Substitutions in an antibody Fv directed at a cryptochrome/DNA photolyase FAD-binding domain-containing protein

The target was a cryptochrome/DNA photolyase FAD-binding domain-containing protein from Gemmatimonadota: MSRRGDPPLPPIPPPRDPSALLLDWREFRSRREGMVHAMSGGLWLHRHVWFGRRLAHLVSCDRARLLAWGDRVGLPAERLQYHPLKDPRDGLRREAWHWDLGGPYLPPPR

The starting Fv, with heavy (H:) and light (L:) chains each numbered sequentially, was: VH: QVQLVQSGAEVKKPGASVKVSCKAFGYTSTRYLVHWVRQAPGQGLEWVGWIYSFDDETNYAQKFQGRVTMTRDTSISTAYMELSRLRSDDTAVYYCARHFGDEKPKQIWGQGTMVTVSS VL: DIQMTQSPSSVSASVGDRVTIACRASESIDDYLNWYQQRPGKAPQLLIYAASNLYSGVPSRFSGSGSGTDFTLTINSLQPEDFATYYCQQTNTNPLTFGGGTKLEIK

Computed backbone of the complex, before any changes:
Amino acid sequence: MSRRGDPPLPPIPPPRDPSALLLDWREFRSRREGMVHAMSGGLWLHRHVWFGRRLAHLVSCDRARLLAWGDRVGLPAERLQYHPLKDPRDGLRREAWHWDLGGPYLPPPR
Amino acid sequence: QVQLVQSGAEVKKPGASVKVSCKAFGYTSTRYLVHWVRQAPGQGLEWVGWIYSFDDETNYAQKFQGRVTMTRDTSISTAYMELSRLRSDDTAVYYCARHFGDEKPKQIWGQGTMVTVSS
Amino acid sequence: DIQMTQSPSSVSASVGDRVTIACRASESIDDYLNWYQQRPGKAPQLLIYAASNLYSGVPSRFSGSGSGTDFTLTINSLQPEDFATYYCQQTNTNPLTFGGGTKLEIK
Repeated sequence: MSRRGDPPLPPIPPPRDPSALLLDWREFRSRREGMVHAMSGGLWLHRHVWFGRRLAHLVSCDRARLLAWGDRVGLPAERLQYHPLKDPRDGLRREAWHWDLGGPYLPPPR
Repeated sequence: QVQLVQSGAEVKKPGASVKVSCKAFGYTSTRYLVHWVRQAPGQGLEWVGWIYSFDDETNYAQKFQGRVTMTRDTSISTAYMELSRLRSDDTAVYYCARHFGDEKPKQIWGQGTMVTVSS
Repeated sequence: DIQMTQSPSSVSASVGDRVTIACRASESIDDYLNWYQQRPGKAPQLLIYAASNLYSGVPSRFSGSGSGTDFTLTINSLQPEDFATYYCQQTNTNPLTFGGGTKLEIK
């Protein structure tokens, strides 16, 4: 990244299909269960609050599956974040990705 | 080594406006929150608001709504807080702080800017 | 707005003592609670985030606990450099309200 200043962020389009926000992911009560699901190729939805912002991470080691989910809801692929994670089953770091979800993209509680 | 440098002290009359700047050095991240916090002499900390780099969303404490505007100039890594219709109880040190990350946060504070409002 | 009540407002203690500072929220904030240290004439510095996580570079004698509405900051084996004012801040709901502060004086 250039030292000339922060680049502008691309706009976030409105959700293409809001009903797809409810599909294919699971929530868990423990972080370990969520991490195991994500590392097994599932989509793990982890809700959190960041300075009053209601947010979630949708996490998986399966990049293609995350991209397909994002495409259905209308997220531009360049917003998918790469963040390797420690697999709780063996302690090894593995590739993983996540969406940062907020506002109209935040799945409602079930 | 990230550093935040704020603009210098200001003396203002009631009814005027002040614009405090907060420039970041040594950092190029595009995902951070800039908080503004003030502290009147001898008093505790008071949250003024934040601006988020992702979409320039702002959130202000109710008492400042309508009088405060938070902006950024991304080309020079500078955040601004402008407070209008100043009154004597706006006299305080105004701090900016950048907050990065969630699970392993980094938080950097500016040195503070004294704003004195007196007739 | 969520009200944050700190107690005590001030405390005097000796080097080596254990000090606890309390912070109570007017409604549940889960674990979205930060603690800050402010030395005289300086900006605040983050000590603890998410109620119990020690910020990078903070000595292990500092610890935080609690969830819901009741939180504590504990300083074990107080050191002379710990003379400061301590603030809690809830980060669950805007506005992100601070507690009133606790001034720690070293005897």

All structures and binding effects reported here were computed, not measured.

(1) Owing to H:Y52K and H:E57D, the complex was predicted to weaken sharply relative to the starting design. H:Y52 had rested against target W50 and R53, and H:E57 had formed a salt bridge with that arginine. The candidate could not be placed reliably. A lysine near the arginine, combined with a shorter acid, may have disturbed the charge pairing.

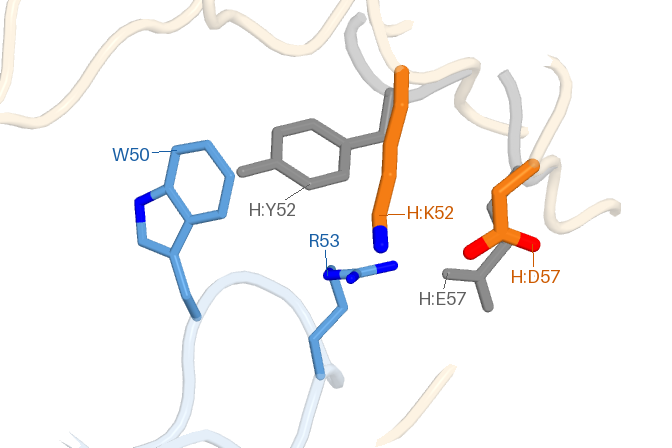
H:Y52K and H:E57D laid onto the earlier pose near target W50 and R53, with old side chains gray, new ones orange and target residues blue. Throughout, dashed lines are the polar contacts of just the one model drawn; the text follows the consensus of the predictions, so the two can differ.

(2) When introduced into the starting design, H:Y32L, H:F54H and L:Y32W greatly impaired predicted binding. H:Y32 had only grazed target W50, whereas H:F54 had lain against target L9 and R79, and L:Y32 had contacted target V49 and hydrogen-bonded to its backbone. No dependable structure emerged, and the loss could not be assigned to one substitution.

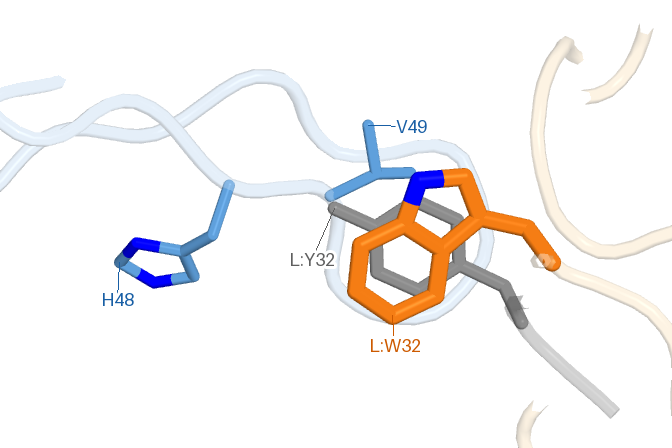
L:Y32W near target H48 and V49.

(3) The H:S53R and H:G101K candidate was expected to bind about as strongly as the starting design, which was retained. H:R53 gained a salt bridge to target D6 and a hydrogen bond to the target P7 backbone. H:K101 traded the glycine's backbone hydrogen bond to target W50 for packing against target W50 and L55, a hydrogen bond to target H48 and a salt bridge to target D100. The cost of ordering two long, flexible side chains may have offset these additions.

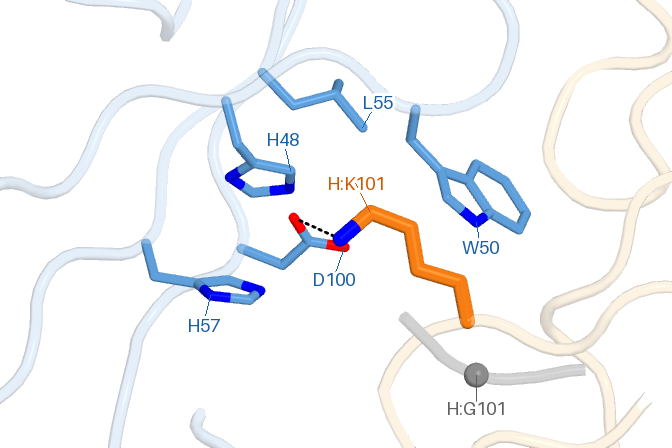
H:G101K among target H48, W50, L55, H57 and D100.

(4) H:Y52F with H:F54G was a probable wash in the predictions and was not kept. H:F52 preserved the packing against target W50 and R53, while H:G54 gave up nearly all contact with target L9 and R79. This suggested that neither the hydroxyl of H:Y52 nor the ring of H:F54 contributed much.

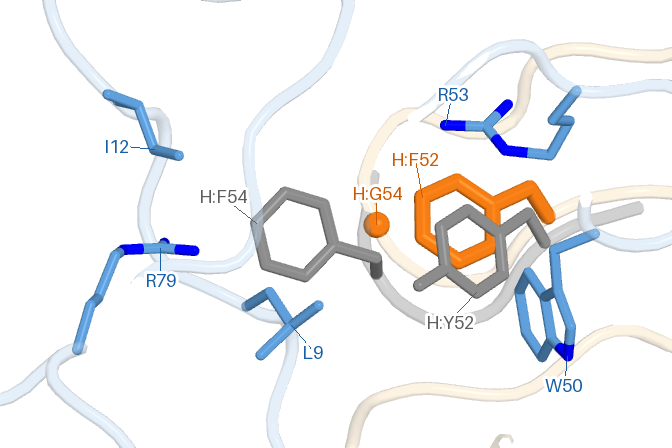
H:Y52F and H:F54G near target L9, W50, R53 and R79.

(5) The candidate carrying H:D102L and L:T91Y showed a large loss of predicted affinity. H:D102 had hydrogen-bonded to target H48 and touched target W50. L:T91 had sat against target F51, with a backbone hydrogen bond to target G52. Leucine cannot replace a polar side-chain bond, and tyrosine may have crowded target F51, but the modelled placement was too uncertain to confirm either explanation.

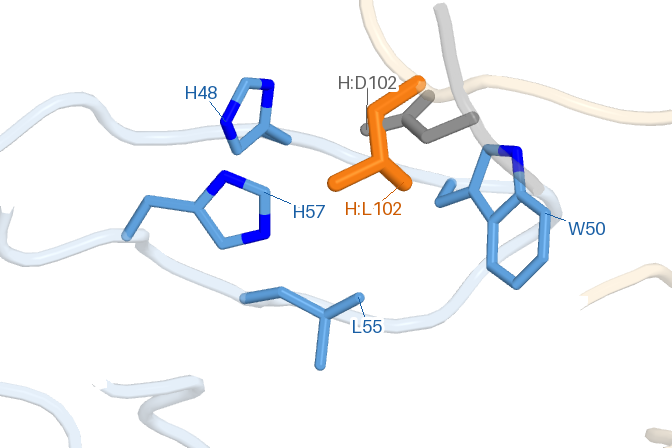
H:D102L near target H48, W50, L55 and H57.

(6) Owing to H:F54E and H:G101Y, the modelled complex strengthened. H:E54 formed a salt bridge with target R79, where phenylalanine had offered only packing. H:Y101 lay against target H48, W50, L55 and D100 and hydrogen-bonded to target H48, H57 and D100. A rigid ring with a polar tip plausibly suited this partly hydrophobic, partly polar site. H:E103 also gained a hydrogen bond to target H83. The substitutions were not tested separately, and both entered the best design so far.

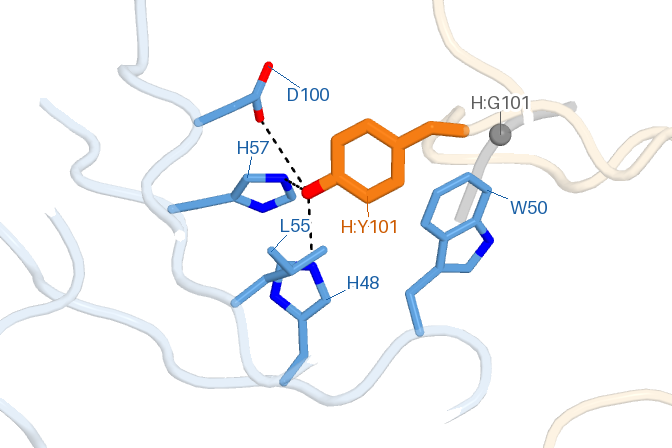
H:G101Y among target H48, W50, L55, H57 and D100.

(7) When introduced into that design, H:R31Y and L:Y32F severely impaired computed binding. They removed the charge behind the salt bridge from H:R31 to target D100 and the hydroxyl that had bonded to the target V49 backbone. Either loss may have mattered, but the candidate had no credible bound arrangement to examine.

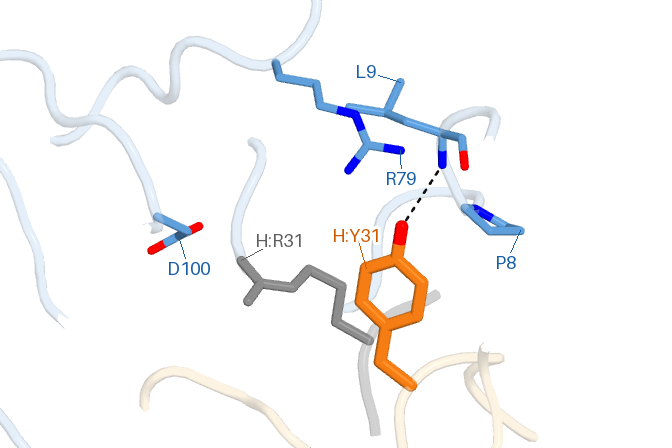
H:R31Y near target P8, L9, R79 and D100.

(8) The H:R31T, H:R98N and L:L96F candidate was predicted to bind far less strongly, and its position on the target was unresolved. H:R98 had made no persistent contact, while L:L96 had touched target F51. A second large loss involving H:R31 was consistent with a need for its salt bridge to target D100, although the accompanying substitutions could also have been responsible.

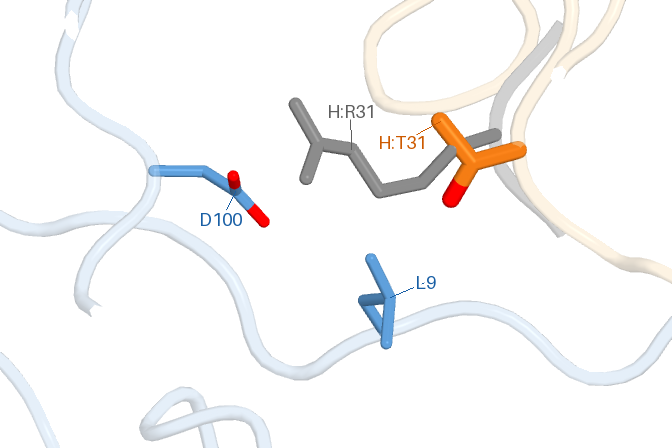
H:R31T laid onto the earlier pose near target L9 and D100.

(9) H:Y52G with L:L96V amounted to a probable tie in modelled binding, leaving candidate 6 as the best design so far. L:V96 still reached target F51. H:G52 lost target W50 and only brushed target R53, while H:Y32 gained a hydrogen bond to target D6. The ring of H:Y52 thus appeared dispensable here, perhaps because contacts shifted elsewhere.

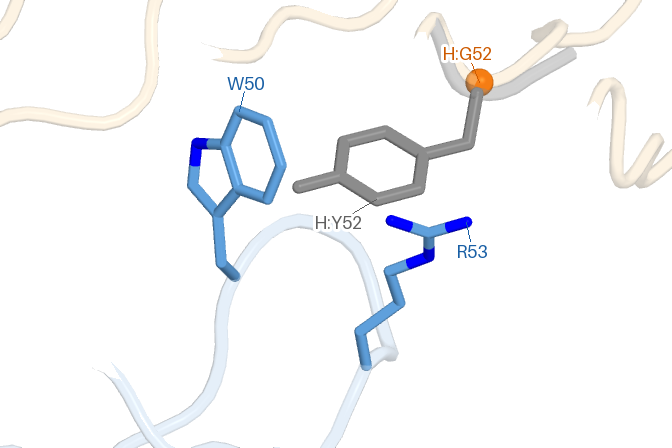
H:Y52G near target W50 and R53.

(10) Combining H:L33Y, H:Y52N and H:Y101V gave a loss of predicted affinity, and the Fv adopted a different pose. H:Y33 kept target W50 but lost target F51, and H:N52 left target W50 and R53. H:V101 made only a backbone hydrogen bond to target V49 in place of the tyrosine's polar and packing network. With the whole interface rearranged, no single cause could be identified.

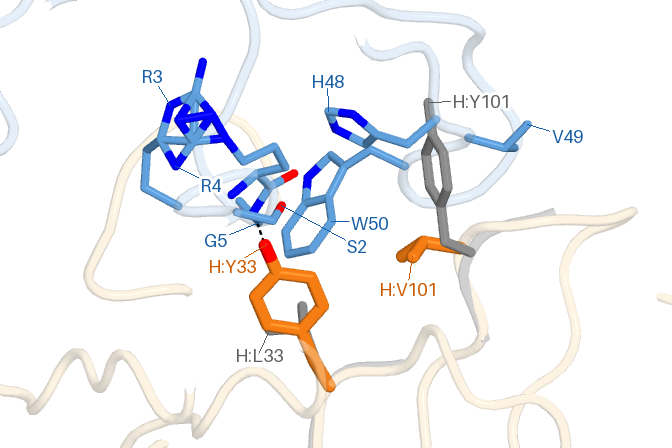
H:Y101V and H:L33Y near target H48, V49 and W50, with the old binder laid onto the new pose.

(11) Owing to H:L33I, H:R98H and L:Y32F, the complex was computed to weaken. H:I33 retained target W50 and F51, and H:H98, like the arginine, made no lasting contact. L:F32 stayed against target V49 but lost the hydrogen bond to its backbone. That loss may have contributed in this combination, as may the lost packing of H:R31 against target L9 and of H:Y101 against target D100.

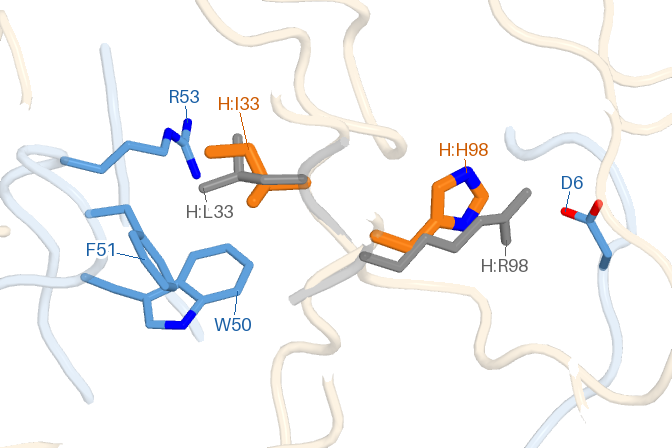
H:L33I and H:R98H near target D6, W50, F51 and R53.

(12) When introduced together, H:E103L and L:L96W strongly impaired predicted binding, and no trustworthy complex was obtained. Leucine could not reproduce the hydrogen bond from H:E103 to target H83. Tryptophan may also have been too bulky beside target F51: both aromatic replacements of L:L96 accompanied large losses, whereas valine had been tolerated.

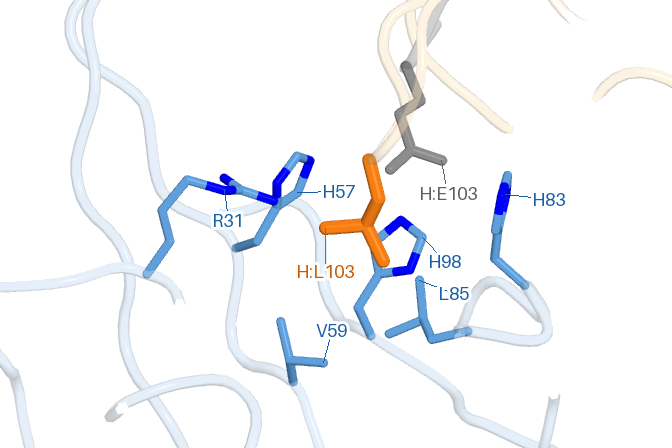
H:E103L near target R31, H57, H83 and H98.

(13) The H:Y52W, L:Y32H and L:N94L candidate was expected to bind more strongly and became the best design so far. H:W52 presented a larger ring to target W50 and R53, plausibly favoring aromatic and cation-π interactions. L:L94 settled against target G52, which the asparagine had scarcely reached. L:H32 kept target V49 without the hydrogen bond, so that bond was evidently not essential. Elsewhere, H:Y32 engaged target D6. The gain could not be apportioned among the substitutions.

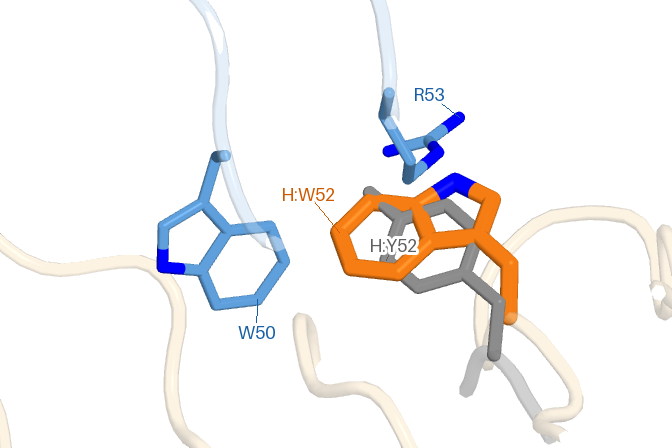
H:Y52W near target W50 and R53.

(14) Adding H:L33D, H:E103D and L:N92R produced a steep fall in predicted affinity and left the binding geometry undetermined. H:L33 had nestled among target W50, F51 and R53, where burying an acid beside two aromatic rings was probably costly. Disruption of the H:E103 contact with target H83, or of the backbone hydrogen bond from L:N92 to target R54, could also have contributed.

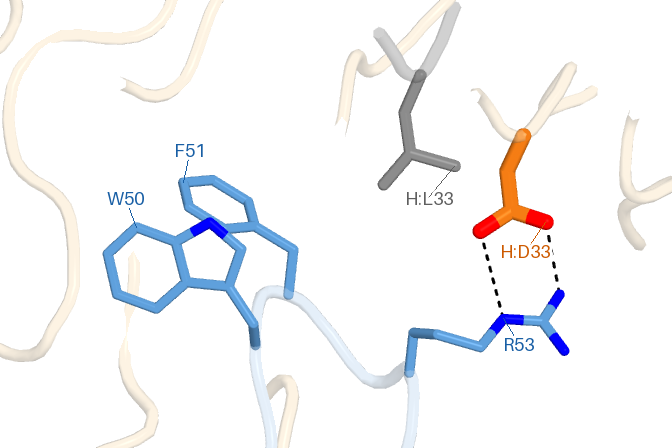
H:L33D near target W50, F51 and R53.

(15) Owing to H:W52Y and H:H99A, the modelled complex weakened relative to candidate 13. The restored tyrosine contacted target R53 but not target W50, while H:A99 still touched target F51. A hydrogen bond to the target F51 backbone passed from H:W50 to H:H35, and H:Y101 lost its bond to target H48. The two smaller side chains may have let this region settle less favorably.

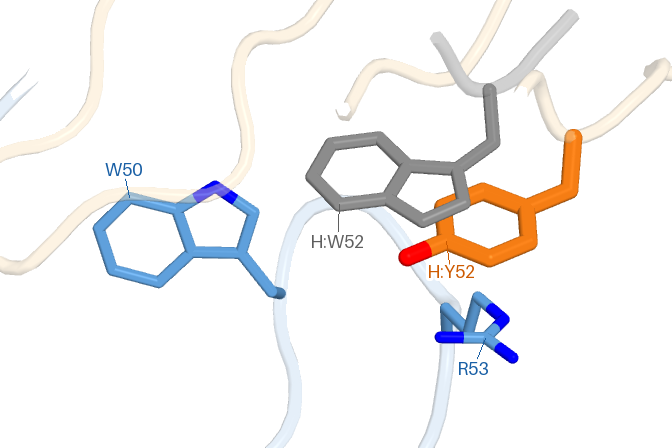
H:W52Y near target W50 and R53.

(16) When introduced into candidate 13, H:W52Y and H:E54L impaired computed binding. This time H:Y52 retained both target W50 and R53. H:L54, however, lost the salt bridge to target R79 and the packing against target I12, and made only glancing contact with target L9. A new salt bridge from H:D55 to target R53 apparently did not compensate for the missing acid, the smaller ring, or both.

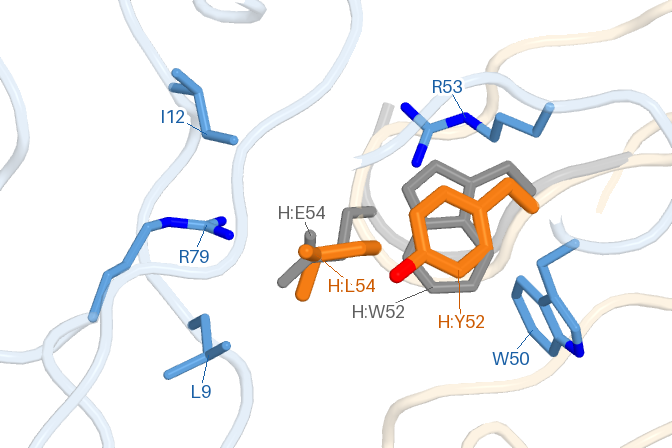
H:W52Y and H:E54L near target L9, I12, W50, R53 and R79.

(17) The H:S29Y and H:H99A candidate was predicted to bind more strongly than candidate 13, and both substitutions were kept. Neither H:S29 nor H:Y29 made a stable target contact, and H:A99 touched target F51 as the histidine had, so the contacts did not explain the gain. Since H:H99A was also present in candidate 15, that earlier loss may have reflected the removal of H:W52.

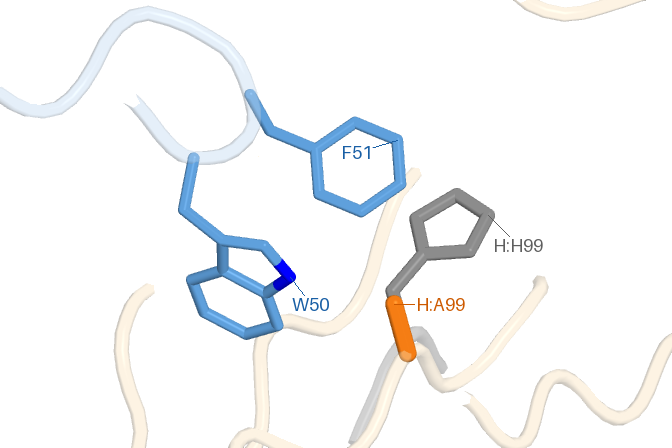
H:H99A near target W50 and F51.

Candidate 17 was the best design overall, carrying H:S29Y, H:Y52W, H:F54E, H:H99A, H:G101Y, L:Y32H and L:N94L. Its predicted binding was far better than that of the starting design, and its interface was modelled with moderate confidence.

Its sequence was: VH: QVQLVQSGAEVKKPGASVKVSCKAFGYTYTRYLVHWVRQAPGQGLEWVGWIWSEDDETNYAQKFQGRVTMTRDTSISTAYMELSRLRSDDTAVYYCARAFYDEKPKQIWGQGTMVTVSS VL: DIQMTQSPSSVSASVGDRVTIACRASESIDDHLNWYQQRPGKAPQLLIYAASNLYSGVPSRFSGSGSGTDFTLTINSLQPEDFATYYCQQTNTLPLTFGGGTKLEIK

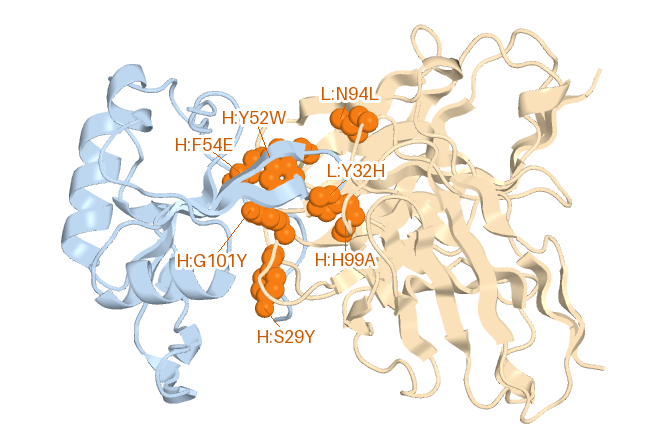
The final complex, with the target pale blue, the binder pale orange and side chains that differ from the start as orange spheres.

The predictions favored a hydrophobic surround for target W50, F51 and G52, with aliphatic side chains at H:33, L:94 and L:96 and tryptophans at H:50 and H:52. Backbone hydrogen bonds to this segment came from H:W50 and L:T91, and alanine sufficed at H:99. They also favored tyrosine at H:101, combining packing against target W50 and L55 with hydrogen bonds to target H48 and H57. Around this core, the preferred designs paired opposite charges: H:R31 with target D100, H:E54 with target R79 and H:E57 with target R53, joined in the final model by H:R98 with target D6.

The predictions disfavored candidates that replaced H:R31, put a charge at H:33 or H:52, placed aromatic bulk at L:91 or L:96, or exchanged the acids at H:54, H:102 or H:103 for leucine. Because every candidate combined substitutions, these preferences for individual positions remained inferences.